A helical minibinder against the UPF0352 protein PCNPT3_07245

One phenylalanine, the only one in its chain, sits among the leucines and isoleucines of a largely helical site on our target, the UPF0352 protein PCNPT3_07245 from Alteromonadales. All structures and binding changes here come from a computer model assessing predicted interfaces, and none is measured.

Target sequence: MPIISKYSSQKIENILNEVMDVLHNNDVSVDLSLMILGNSITHIINGQVPTHKRAEISEKFVKALSASINKKDK

Starting binder, with three helices: SSSAEDFQEFMEKLKEKLGDNEEKLQKLIALFAKQAIFLAQFLAKKKKKSGGDDGELSDEDWEELFEAMEEMTEIFKKLFEKS

Backbone model:
């Protein structure tokens, strides 16, 4: 049973749509969008995740994005 | 500065691999945002249950987060991979 299904995907999707609208309405480029989101995740991790857990979270986050982009993921 | 700077370089390399494929670039942005939102919601939900300023998550909470992020990895792979 997926753990993600325990969390409301409707709320996440609603907030996602609002975030994407903000980027679109301000004509944010792809480059700047990626920088803004990268900084946002880094701030969340550094501000809310204890130091000894940060490496594991960062690694899994990078792995998820790498898997999405790299079609040769091992 | 360490993992924050490495993460920005990582994101630039991902963008370069996608090139000017607008559809995949928009998917990357959306997946990136979705993961950030999930992380923020997860942390907010767990800290709210703890109450007060002792908002430290248990080892079980962290393991739940790590497993959820691994589940996201498999979902993201399906969105971009061909079988």

The phenylalanine is the target's F61. Mutations are always in the binder, and the residues they are said to touch belong to the target. Each variant is made from, and compared with, the parent sequence, meaning the best design so far.

We begin with S3F+F76Y. S3, in helix 1, has no steady contact, and F76, in helix 3, only grazes S68. The model suggests that the pair leaves affinity about where it was. F3 lies against G38, I41, T42, I45, S58 and F61, while Y76 still grazes S68. The binder's F7 loses F61 and V62, so one ring may simply be taking over from another.

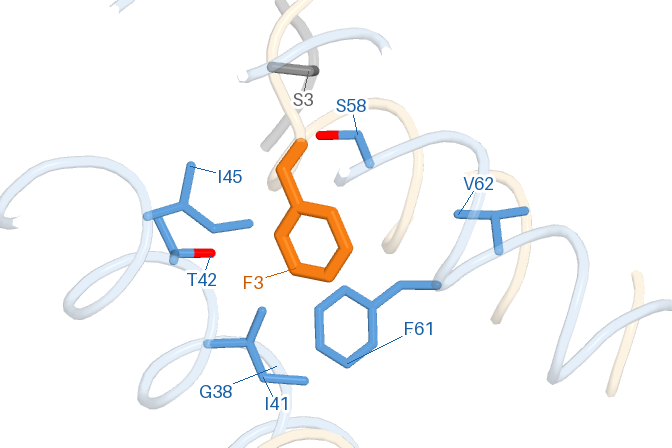
S3F beside target G38, I41, T42, I45 and F61, with the old side chain gray, the new one orange and target residues blue. The close-ups each come from a single predicted structure, whose polar contacts are dashed; the text follows the consensus of the predictions, so the two can differ.

In F32D+E71R, F32 of helix 2 starts against L34, L37, G38, I41, F61 and L65, and E71 of helix 3 touches P2 and hydrogen bonds to the backbone of I3 and I4. Compared with the parent sequence, this binder shows a large predicted loss of affinity. No reliable pose emerges. Burying a charge among hydrophobic residues is probably costly, but reversing the charge at 71 may also contribute.

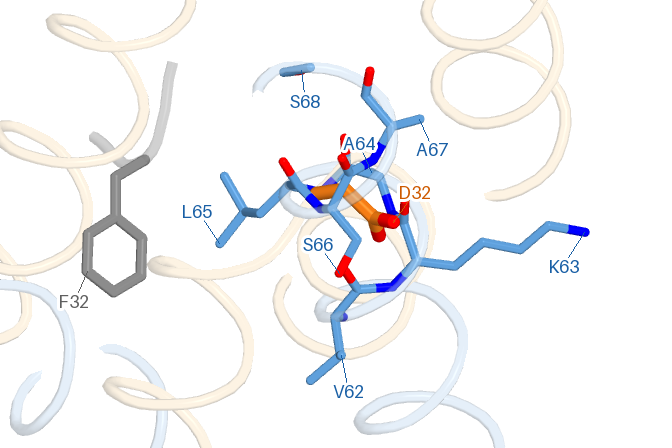
F32D, with the variant laid onto the earlier pose, near target V62 to S68.

F38H+K45E+T73A+F76Y changes F38, which touches Y7 and I12, K45 on Y7, T73 on A64, and F76 near S68. The variant's computed affinity seems about the same. H38 keeps only I12, E45 stays on Y7, and Y76 remains marginal. A73 keeps A64 and forms a backbone hydrogen bond to S68, so small gains and losses may cancel.

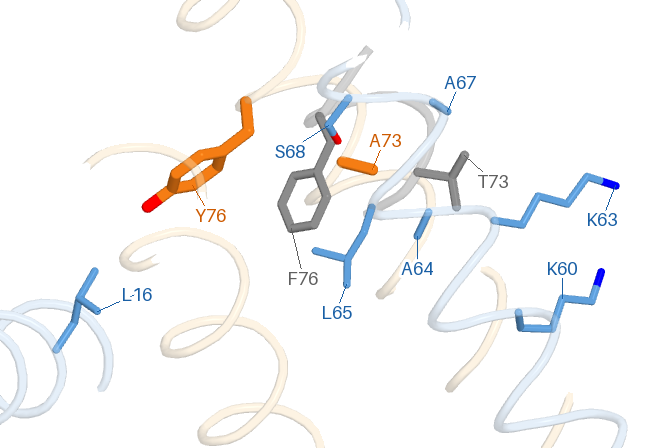
T73A and F76Y near target L16, A64, L65 and S68.

Q35L replaces a helix 2 glutamine resting on F61. One would expect this variant to bind about as tightly as the parent sequence. L35 touches both F61 and L65. Leucine suits such nonpolar neighbours, yet the added contact brings no evident benefit here.

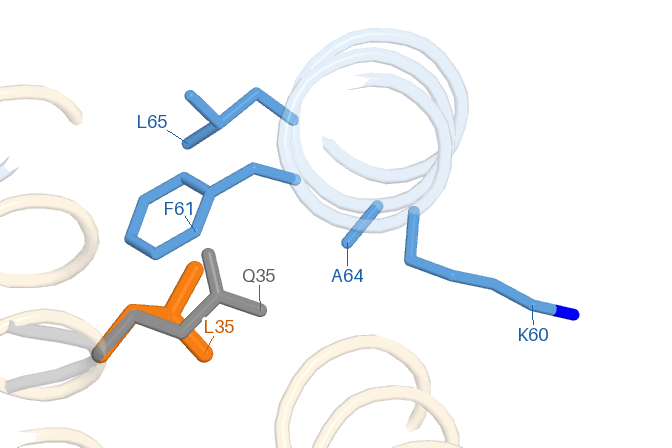
Q35L beside target F61 and L65.

Further along helix 2, Q41L changes a residue lying against K11. The model suggests that affinity stays roughly level. L41 keeps K11 and reaches I15, but the binder's F38 loses I12 and its E64 loses a hydrogen bond to Y7, perhaps offsetting the gain.

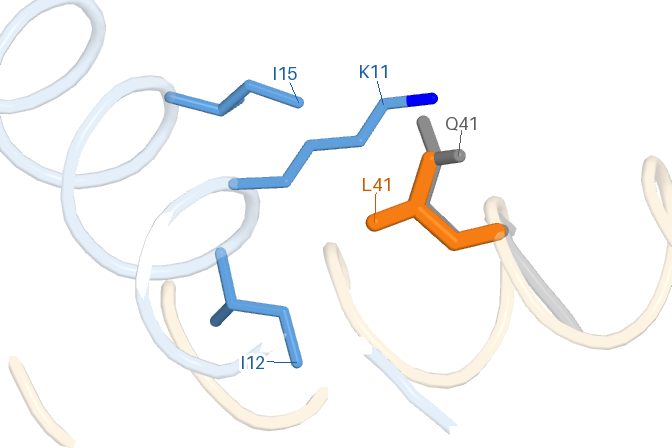
Q41L beside target K11, I12 and I15.

S3F+E12M+F32M+T73A alters S3 and E12, neither with a steady contact, F32 in the hydrophobic patch around F61, and T73 on A64. This binder shows a predicted gain in affinity and becomes the parent sequence. F3 covers I41, T42, I45, I57, S58 and V62. M32 keeps just L34 and L37, M12 stays off the interface, and A73 skims A64 and L65. A flexible methionine may help accommodate the new ring, though no single mutation can take the credit.

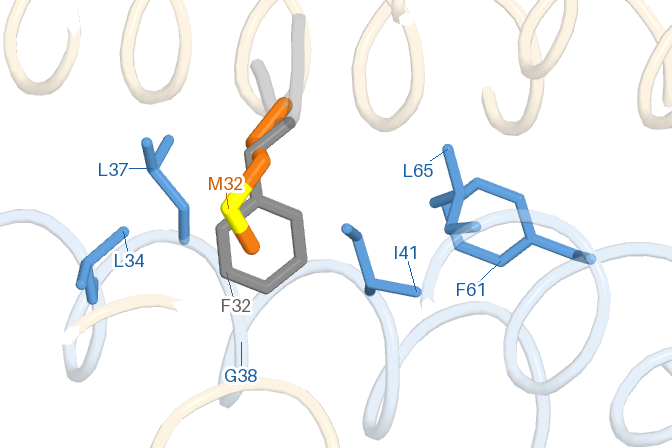
F32M among target L34, L37, G38, I41, F61 and L65.

F38H alone replaces a helix 2 ring that now rests on Y7. The variant's predicted affinity appears lower. H38 touches I12 instead, and the binder's E64 and A68 lose I3, with E64 also losing its hydrogen bond to Y7. In this parent, the more polar ring may loosen the hold on the target's N-terminus.

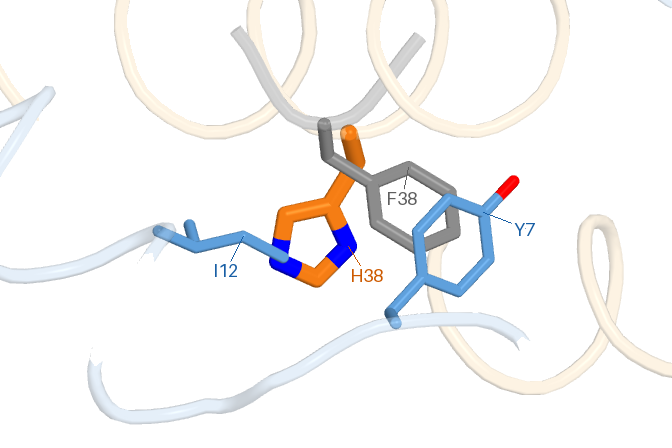
F38H beside target Y7 and I12.

K34R changes a helix 2 lysine that forms a salt bridge with E13 and leans on L16. One would expect binding about as tight as before. R34 keeps the salt bridge but loses L16, which suggests that either positive side chain serves here.

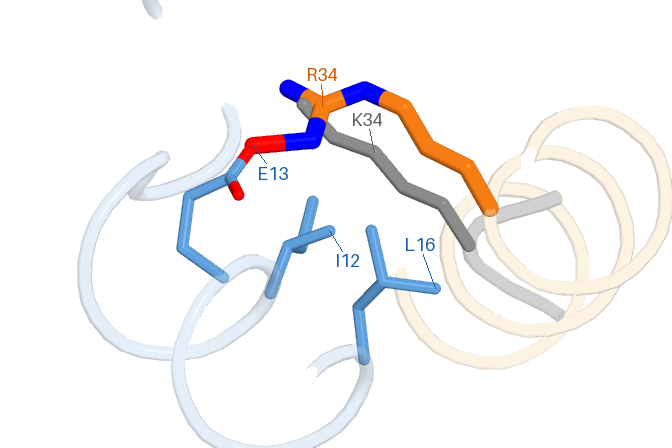
K34R beside target I12, E13 and L16.

D6Q+M32F+F42W+W62Y involves D6 on V62, M32 on L34 and L37, F42 on Y7, and W62 on V49, P50 and K53. The model suggests little change in affinity. Q6 only brushes S58, F32 touches L37 and I41, W42 adds a hydrogen bond to Y7, and Y62 keeps V49 and K53. The large side chains remain large, which may explain the tolerance. The return of F32 also cautions against crediting methionine for the earlier gain.

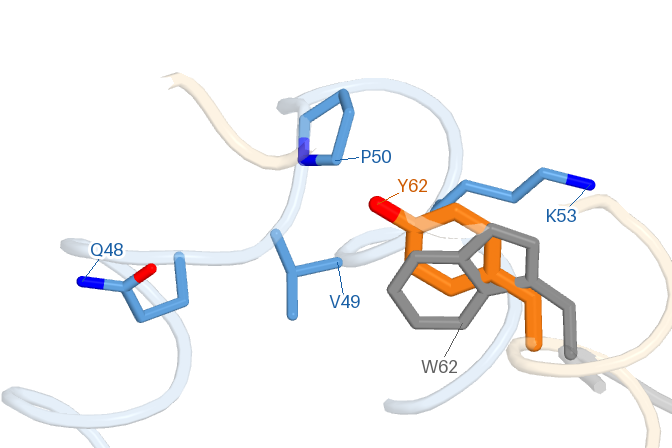
W62Y beside target V49, P50 and K53.

F42Q+L43S changes neighbours in helix 2 that touch Y7 and Q48, respectively. Against the parent sequence, this binder shows a steep loss of predicted affinity. Q42 and S43 keep those same partners, although the binder's E64 loses I3 and Y7, and its F3 loses V62. Smaller polar side chains probably bury less nonpolar surface even while staying in contact.

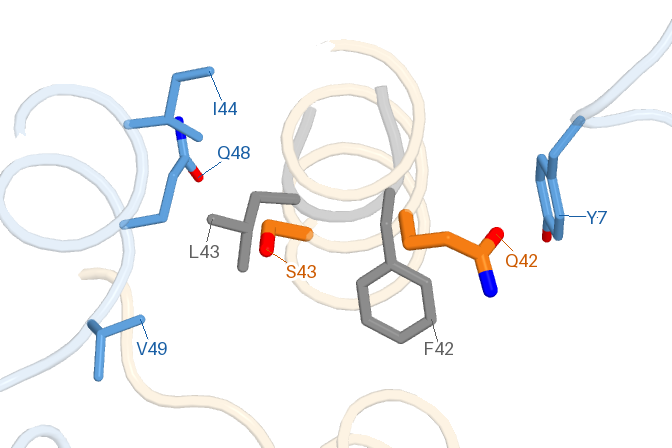
F42Q and L43S near target Y7, I44, Q48 and V49.

In K15I+E71F, K15 of helix 1 begins with a salt bridge to D31 and a contact with L34, while E71 holds P2, I3 and I4. The computed affinity seems lower. I15 keeps only L34, and F71 only I4. Neither side chain can form the former polar bonds, and either loss could be responsible.

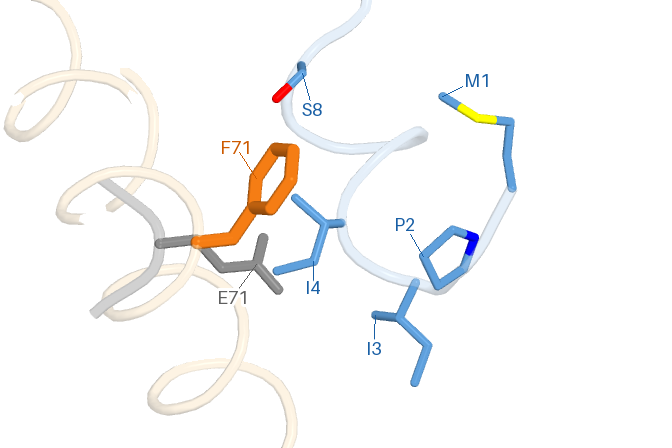
E71F near target P2, I3 and I4.

Q35L+F80I changes Q35, on F61, and F80, on I69 at the end of helix 3. One would expect tighter binding from this variant, and it becomes the parent sequence. L35 touches I41 and F61, I80 touches S68 and I69, and the binder's M32 gains I41. Hydrophobic packing plausibly improves. Q35L alone was neutral in an earlier parent, so the gain could reflect F80I, the pairing or the changed background.

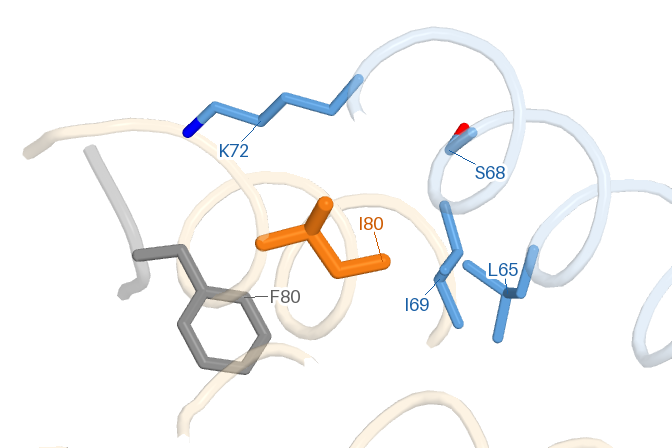
F80I beside target S68 and I69, with the old binder laid onto the new pose.

I37Y+E64N alters I37 of helix 2, set against I12, I15 and L16, and E64 of helix 3, which touches I3, pairs with K6 and hydrogen bonds to Y7. The model suggests much lower affinity. Y37 retains only I15, and N64 hardly reaches I3. Tyrosine may fit the aliphatic patch poorly, while the shorter, neutral asparagine cannot make the salt bridge.

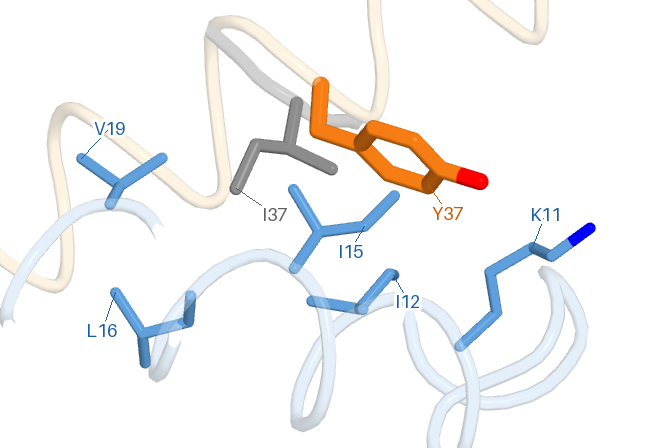
I37Y beside target I12, I15 and L16.

K46L+M72S changes K46, which only skims Y7, and M72 of helix 3, which touches I4 and F61. This binder shows a large predicted drop in affinity. Neither new residue has a steady contact, and the binder's F3 loses I57 and V62. A gap left by the methionine is a plausible cause, although the mutations are not tested separately.

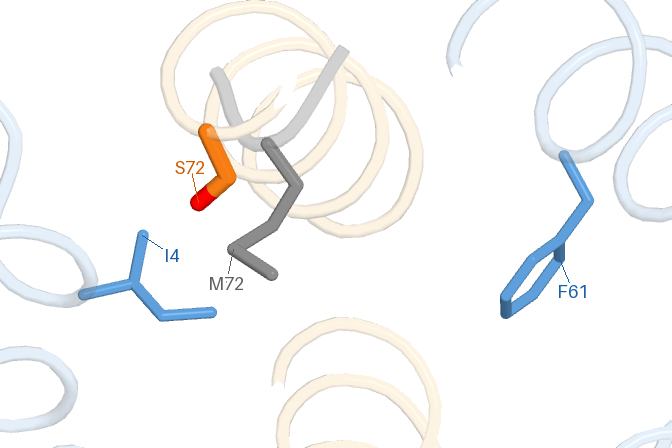
M72S near target I4 and F61.

A33F+E71L replaces the small A33, against L37, and E71, on P2, I3 and I4. The variant's predicted affinity appears far lower. The model finds no trustworthy arrangement of the complex. A ring may be too bulky for the space at 33, and leucine cannot supply the glutamate's hydrogen bonds.

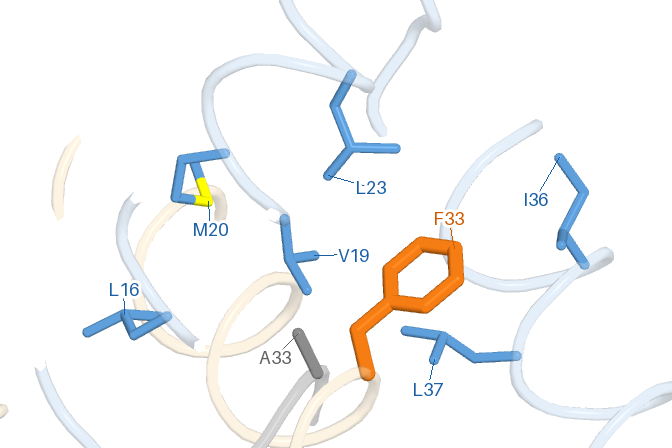
A33F near target L16, V19, M20 and L37.

F3L+F76W changes F3, on T42, I45, I57, S58 and V62, and F76, now on F61 and L65. One would expect binding much like that of the parent sequence. L3 touches I45, R54, S58 and V62, and W76 keeps F61 and L65. Both remain hydrophobic, so the exact shape may matter little in this combination.

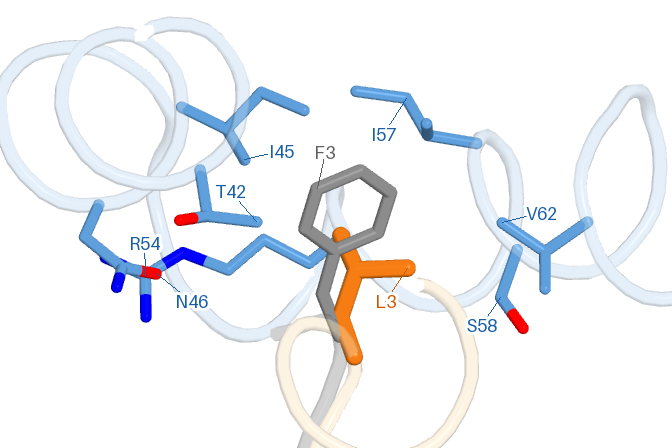
F3L near target I45, R54, S58 and V62.

K15L changes the lysine that pairs with D31 and touches L34. The model suggests that affinity is essentially unchanged. L15 keeps L34 without the salt bridge, which therefore looks dispensable. By inference, E71F is the likelier source of the loss with K15I+E71F, though isoleucine and leucine need not behave alike.

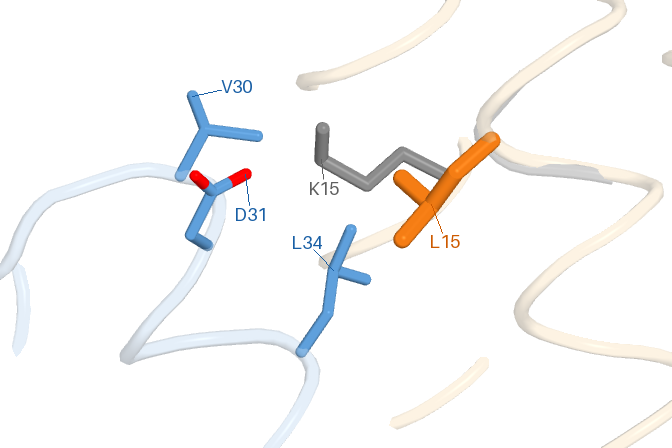
K15L beside target D31 and L34.

F76Y alone adds a hydroxyl to the ring lying on F61 and L65. This binder shows a gain in predicted affinity and becomes the parent sequence. Y76 only brushes L16 and S68, so its own contacts do not explain the result. The binder's F7 gains L65 and its Q8 hydrogen bonds to the backbone of M35, suggesting a shift in the pose. Earlier combinations containing F76Y were neutral, so the benefit may depend on context.

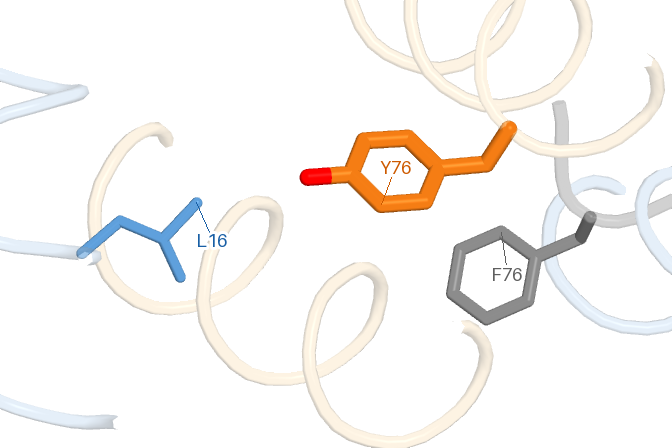
F76Y near target L16, with the old binder laid onto the new pose.

L14A+F38H alters L14 of helix 1, on L65 and I69, and F38, now on I4, Y7 and I12. The variant's computed affinity seems higher, and both mutations are kept. A14 hardly touches I69 and H38 retains only I12, but the binder's F3 gains I41, F61 and V62. Trimming L14 may let helix 1 settle differently. F38H alone was unfavorable in an earlier parent, so histidine cannot be called generally preferable.

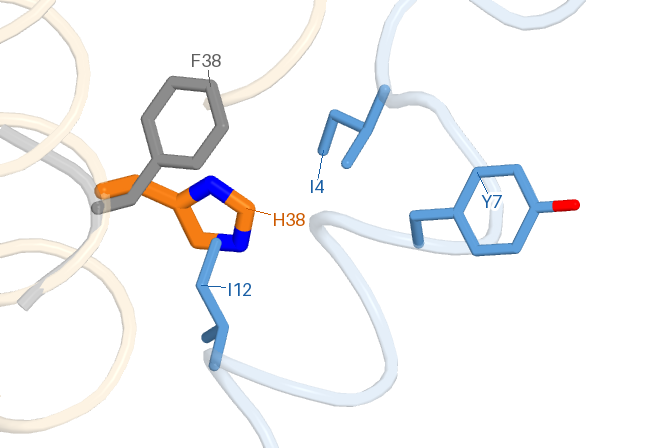
F38H near target I4, Y7 and I12.

That variant is the best overall, with a confidently modelled interface and predicted binding far stronger than at the start. It carries S3F+E12M+L14A+F32M+Q35L+F38H+T73A+F76Y+F80I.

Final sequence: SSFAEDFQEFMMKAKEKLGDNEEKLQKLIALMAKLAIHLAQFLAKKKKKSGGDDGELSDEDWEELFEAMEEMAEIYKKLIEKS

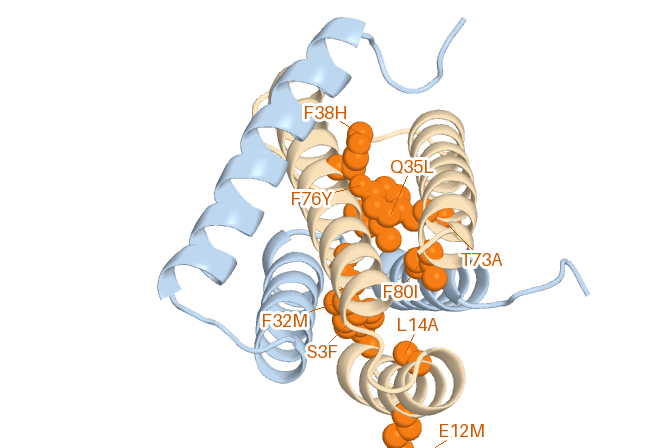
The final complex, with the target pale blue, the binder pale orange and side chains that differ from the start as orange spheres.

The predictions favor broad hydrophobic coverage of the target's L34, L37, I41, F61, L65 and I69. Binder F3, F7 and F10 supply it from helix 1, L28, M32, L35 and L39 from helix 2, and M69 from helix 3. Position 3 appears to accept phenylalanine or leucine, and position 32 methionine or phenylalanine. The best design also keeps a small A33 against the target's L37, a branched I37 against its I12, I15 and L16, and an aromatic residue at 62 by its K53. At the edge, lysine or arginine at binder position 34 pairs with the target's E13, whereas the salt bridge to its D31 seems optional.

The warnings all rest on paired mutations, apart from F38H, whose effect appears to vary with context. The predictions disfavor a charge at binder position 32, bulky rings at 33 or 37, and smaller polar residues at 42, 43 or 72. They also favor keeping the binder's E64 and E71: every variant replacing either fares worse, even though neither holds a steady contact in the final model.